The target was the damage-inducible protein DinB from Planctomycetota.

Target sequence: MKKELVEAWRTNNKINLMLIDTITDEGMNATLSKRGGRGVAGEFAHMHNVRRMHIENRAKEHLEGLVKFATGEVPSKAQLKKALKASGKAVEALLVGALEGKPKHRGFKKGIFTTLAYFVSHEAHHRGRILLTLKVSGNTLDKNMQMAIWGWDQI

Starting minibinder: GYDELRRKFQNLLVKLDPQKDKLDAETIVQIIKDFVRENLPDKELAEGVAAAIQKDKDEIADLFEDDPHELVFKVMFEVEKTAEKIKEANQ

Predicted starting complex, target first:
């Protein structure tokens, strides 16, 4: 159970890293409109910040070293990858600690599968915004990559 | 814990949504601070949470606009965090 839990979470995080590597610099700066949205880089920053918010509440011992991106900040690819790797390890530690009943590692009341599903679903939601933003801004994600991020047995 | 407060806060955000094009960021932040003051009976806790909301006003406004479901988590986590600080300070 522990191995499969960790692998599921790491697969989700690898998808984020694959996307950041593939999206062009122009794509990373794309927004939906003048009036709305964080833009592509901002959506990745938001995913990290939400991980950090949950870590602070649910497993505070893993908060150390997790930067918080400011509202409106447009981080570089390098900054985003570093942050998502670090918060990815922190969420992994929360999941493992909650599974093992470790003190001060609090998942959702319904248990470990709900806790994993929340974080994965939250980030899939924001990846949907990212891909749509890329499409409507003329920065459509490479078709091979669009297929590859759904190959969960291969990632 | 704070399940009734969470439900009331969720209801507040739902009621505000049709008006959000008419409400600026400062007004939304003030409404949330007023909600906390009106619904937390412990005055020290209410004022501590209101201060934290003011400190994070830009993030609060951003979450209200795009991700009000995460705003619920943020405010409820701030209530828990502030309550813990008060408890530790009184030991």

All structures and effects on binding here are computed predictions, and none was measured.

## Trial 1: E59→Y

For the E59→Y variant, the predicted affinity declined. In helix 3 of the binder, E59 had formed a salt bridge with target K68. Tyrosine lay against target K68 and M53 instead, while binder D56 took over the salt bridge and binder D58 lost touch with target T71. The added packing apparently did not repay the loss of the original arrangement.

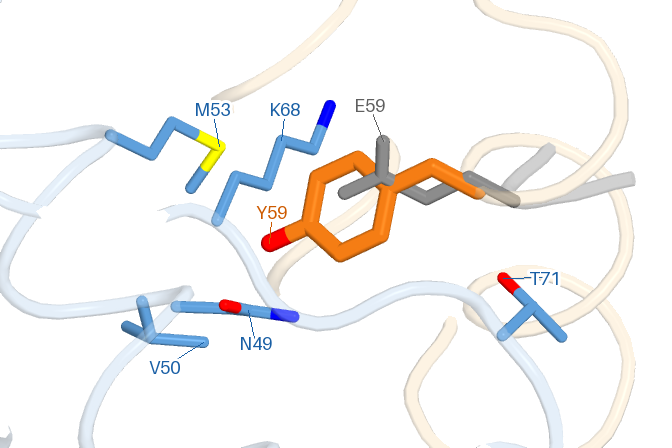
E59→Y is shown with the old side chain in gray, the new one in orange, and target residues, including M53, K68 and T71, in blue. The close-ups each come from a single predicted structure, whose polar contacts are dashed; the text follows the consensus of the predictions, so the two can differ.

## Trial 2: F77→S

There was reason to expect that F77→S made binding weaker. The phenylalanine, in helix 4, had rested on target M53, H54 and N57, whereas serine offered only a hydrogen bond to N57. Binder F73 also traded target F108 and Y118 for M53 and N57, suggesting that F77 both covered this patch and kept its neighbor in place.

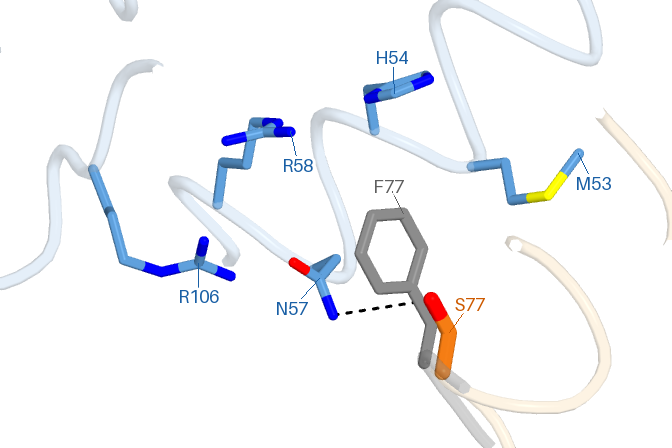
F77→S is shown beside target M53, H54 and N57.

## Trial 3: F77→W

The F77→W variant's predicted affinity sank far below that of the parent, still the starting design. Tryptophan kept the phenylalanine's partners and reached target R58, and binder D67 gained hydrogen bonds to target H46 and H126. However, binder E80 lost its hydrogen bond to target N57. The larger ring may have fitted poorly, though the contacts hardly explained so large a drop.

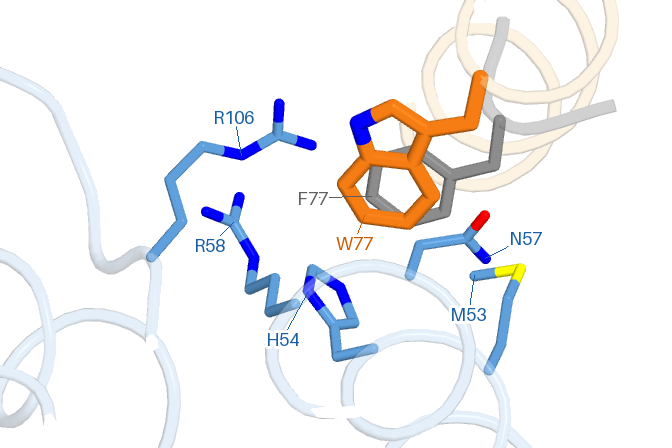
F77→W is shown with target M53, H54, N57 and R58.

## Trial 4: D56→Y

D56→Y on the binder sent predicted binding down relative to the parent. This helix 3 position only grazed target K68 with either side chain, so the contacts gave no clear explanation. Removing a negative charge near that lysine may have mattered.

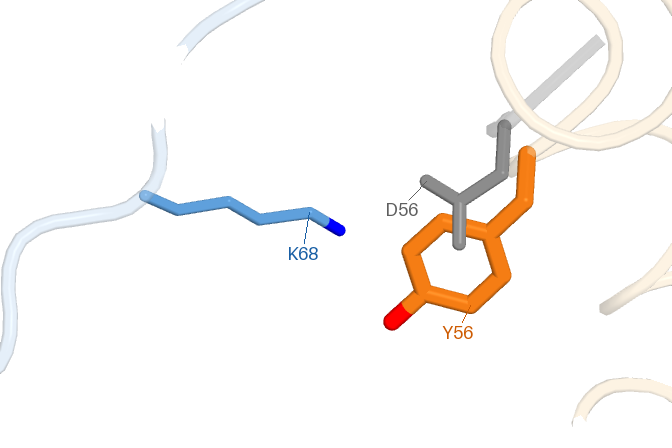
D56→Y is shown near target K68.

## Trial 5: H69→P

With H69→P in place, the binder was predicted to outperform the parent. Neither residue at this helix 4 position made lasting contact with the target, but other contacts shifted. Binder E70 left target V50 and Y118 to hydrogen-bond with H46 and H126, binder D21 gained a salt bridge to target R35, and binder D67 stopped leaning on target H46. Proline often suits the start of a helix, and it may have helped by repositioning E70. The variant became the parent.

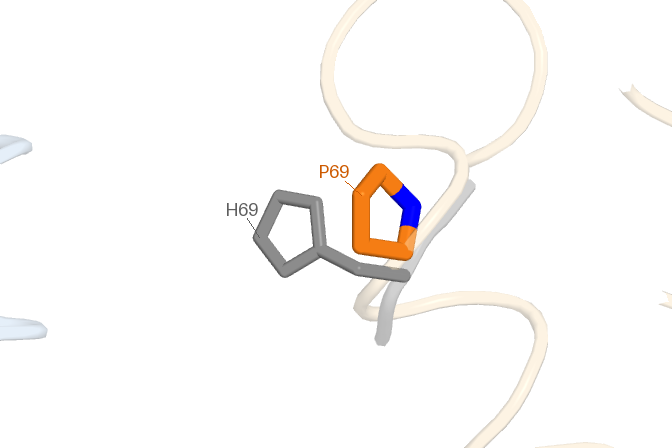
H69→P is shown with no target residue close enough to be drawn.

## Trial 6: N11→A and D66→N

The variant with N11→A and D66→N was modelled as a stronger binder than the parent. Position 11, in helix 1, had no consistent target partner before or after. In helix 3, N66 kept the backbone hydrogen bond to target R129 and added packing against target R38. That was the visible change, but neither mutation was tested alone, so neither could take the credit. Both were carried forward.

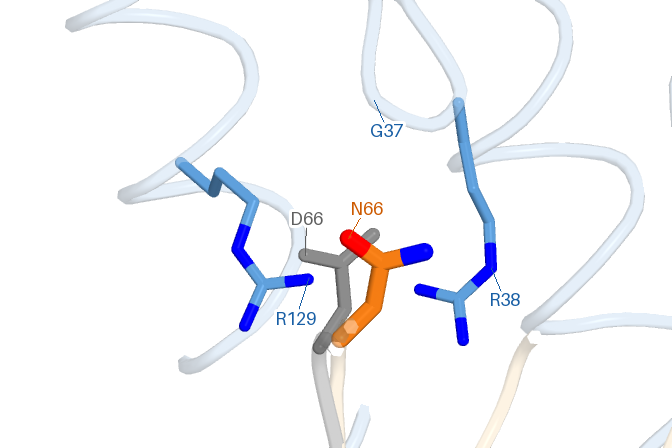
D66→N is shown with target G37, R38 and R129.

## Trial 7: E70→T and E80→D

For the variant with E70→T and E80→D, both in helix 4, the computed affinity declined sharply. In the parent, E70 hydrogen-bonded to target H46, H122 and H126, whereas threonine sat against target V50 and M53. Binder D67 turned to target H46 and H122, giving up its salt bridges to R38 and R129. Meanwhile, the shorter D80 lost the hydrogen bond to target N57 and the salt bridge to target R106. Plausibly, the vacated histidines drew D67 away from the arginines, although either mutation could have contributed to the drop.

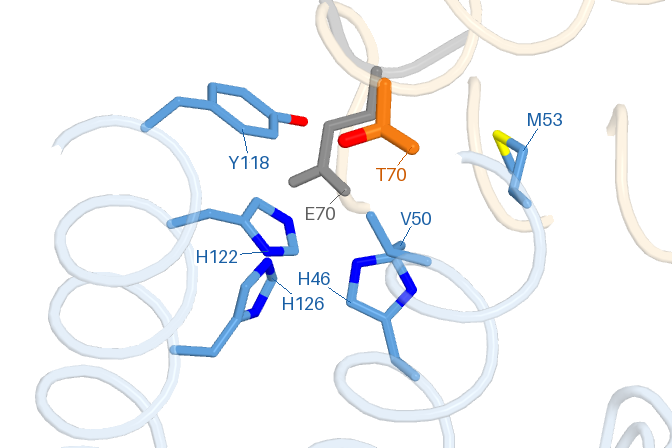
E70→T is shown among target H46, V50, M53, H122 and H126.

## Trial 8: L63→K

L63→K was expected to make binding much weaker. The helix 3 leucine had only brushed target R38 and H46, and lysine stayed similarly loose beside H46 and V50. Packing was lost between binder N66 and target R38, and between binder E70 and target H122. A positive charge was probably unwelcome so near the target's arginine, and the leucine may also have supported the binder's own fold.

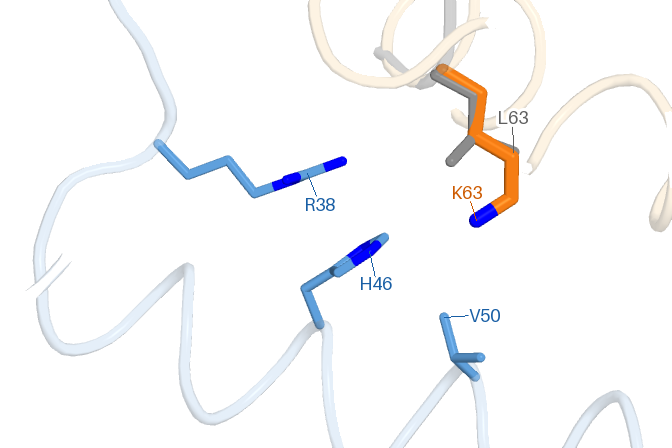
L63→K is shown near target R38, H46 and V50.

## Trial 9: D67→Y

The D67→Y variant's modelled affinity fell far below the parent's. From the loop between helices 3 and 4, D67 had formed salt bridges with target R38 and R129. Tyrosine replaced these with a hydrogen bond to target E43 and packing against H46 and H126. Binder N66 also lost its backbone bond to target R129, and binder D58 and E59 let go of target T71. New contacts elsewhere, including a salt bridge from binder D3 to target K109, seemingly could not replace an acid at the arginines.

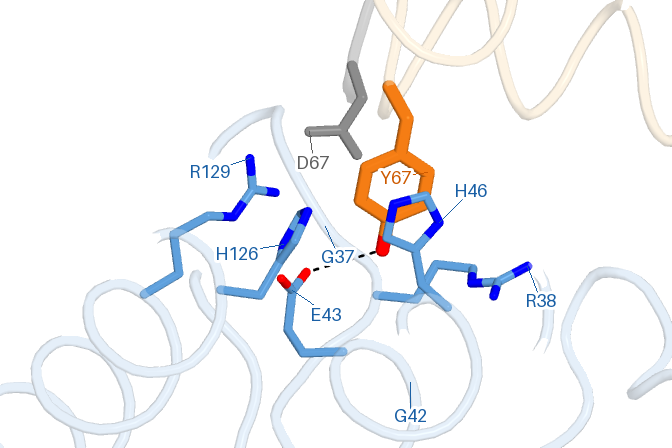
D67→Y is shown with target R38, E43, H46, H126 and R129.

## Trial 10: E59→R and E80→R

E59→R and E80→R together moved predicted binding down from the parent's level. Each turned a salt bridge into a meeting of like charges, R59 with target K68 and R80 with target R106. R59 did lie along K68 and hydrogen-bond to the backbone of target F69, but position 80 lost its bond to target N57. Repulsion was a likely cause, with each site's share unresolved.

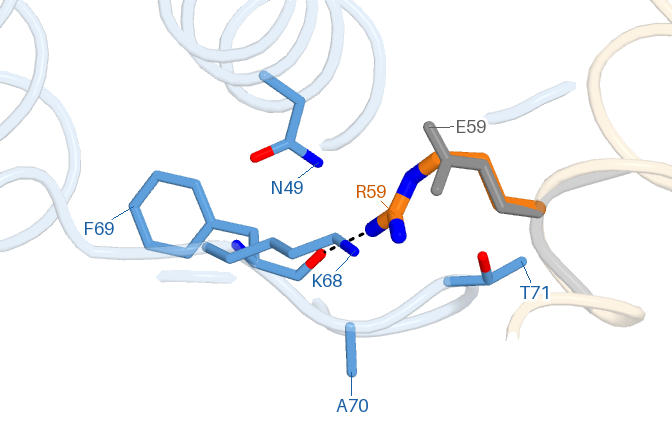
E59→R is shown beside target K68, F69 and T71.

## Trial 11: E70→Q and E80→L

With E70→Q and E80→L in place, the binder was predicted to underperform the parent by a wide margin. Q70 touched target V50 and H122, but hydrogen-bonded to Y118 instead of the histidines. L80 could not keep the polar bonds to target N57 and R106. As in trial 7, binder D67 abandoned the target's arginines for H46 and H122. Because glutamine is about the size of glutamate, this repeated shift pointed to the missing charge at position 70, though the second mutation clouded the comparison.

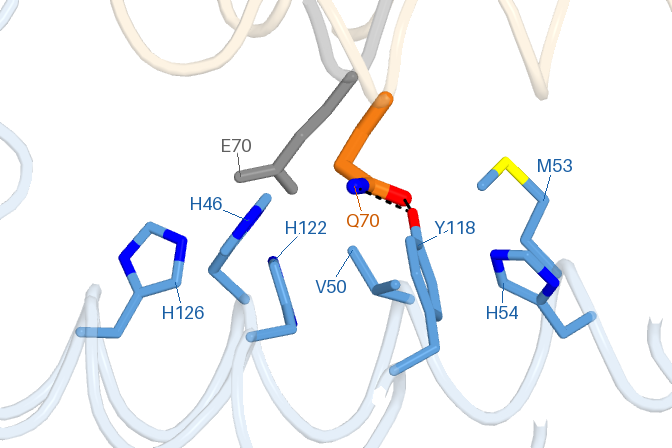
E70→Q is shown among target H46, V50, Y118, H122 and H126.

## Trial 12: E70→D

The E70→D variant was computed to be a stronger binder than the parent. Aspartate kept the hydrogen bonds to target H46 and H122, lost the one to H126, and added packing against H46 and V50. Binder D67 retained its salt bridges and regained contact with target H46. Keeping the charge on a shorter side chain may have allowed a closer fit. This variant became the parent.

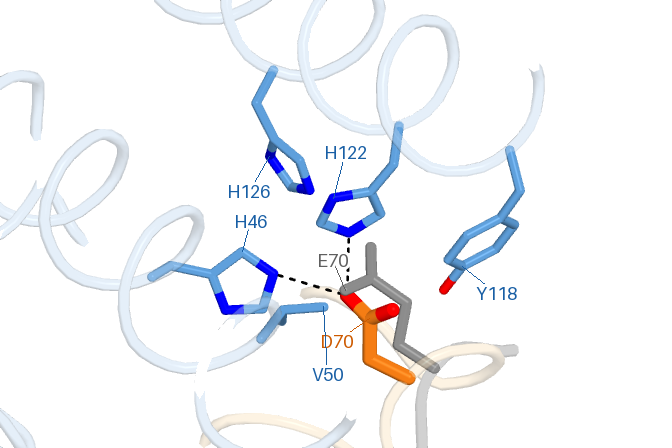
E70→D is shown with target H46, V50, H122 and H126.

## Trial 13: E80→D

For the E80→D variant, the predicted affinity held about steady. Aspartate kept the hydrogen bond to target N57 but lost the salt bridge to target R106, which therefore looked dispensable. This also suggested that E70→T had done most of the damage in trial 7, albeit on a different parent. The mutation was not kept.

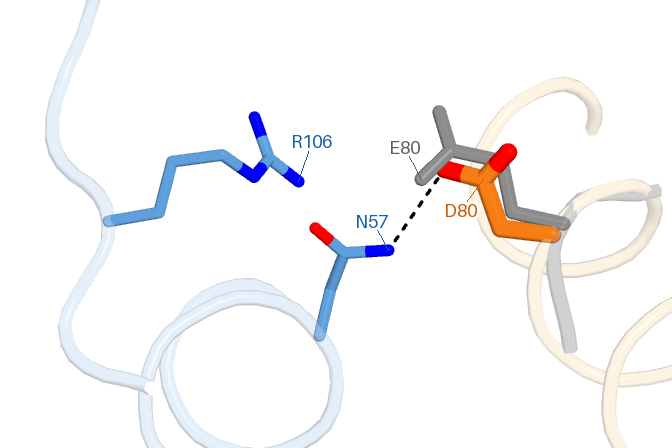
E80→D is shown with target N57 and R106.

## Trial 14: D21→G

There was reason to expect that D21→G left binding neither stronger nor weaker. Glycine removed the salt bridge between helix 1 and target R35 and made no contact in its place. Such pairs often contribute little when exposed to water, which may have applied here. The parent kept D21.

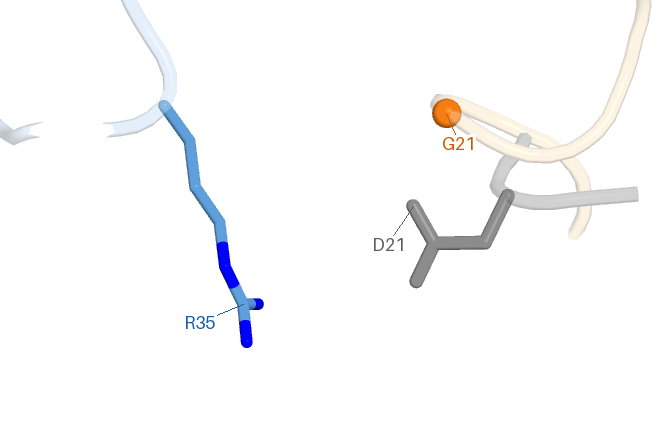
D21→G is shown near target R35.

## Trial 15: F77→S and E80→S

With F77→S and E80→S, the predicted affinity dropped below the parent's. S77 again exchanged the ring's packing for a hydrogen bond to target N57, and S80 held neither N57 nor R106. As in trial 2, binder F73 slipped off target F108 and Y118. Losing the ring could have accounted for the decline, so the cost of S80 remained unclear.

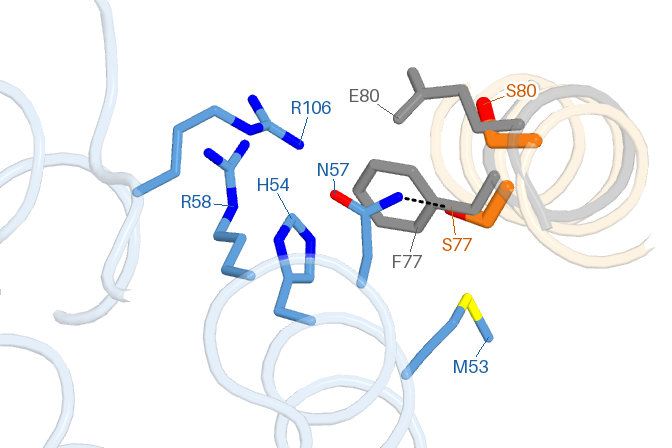
F77→S and E80→S are shown with target M53, H54, N57 and R106.

## The final design and what the target wants

The best design came from trial 12 and carried N11→A, D66→N, H69→P and E70→D. It was predicted to bind far better than the start, with a confidently modelled interface.

Final sequence: GYDELRRKFQALLVKLDPQKDKLDAETIVQIIKDFVRENLPDKELAEGVAAAIQKDKDEIADLFENDPPDLVFKVMFEVEKTAEKIKEANQ

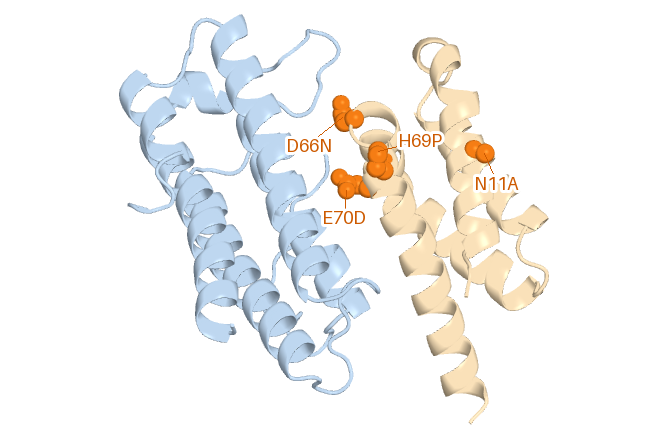
The whole final complex is shown with the target in pale blue, the binder in pale orange, and side chains that differ from the start as orange spheres.

The predictions favored two acids on the binder with separate jobs: D67 for target R38 and R129, and an acid at position 70, preferably aspartate, for target H46 and H122. Proline at 69 appeared to support that arrangement, and A11 and N66 were favored as a pair. Further along helix 4, F73 and F77 covered the target patch around M53 and H54, with phenylalanine preferred to both serine and tryptophan at 77.

Around this core, binder E59, D62 and K81 met opposite charges on target K68, R38 and E56, respectively, while the salt bridges from binder D21 and E80 each seemed optional. The predictions argued against neutral replacements at binder positions 67 and 70, tyrosine at 56 or 59, lysine in place of L63, and arginines at 59 and 80 together, facing an already positive target surface.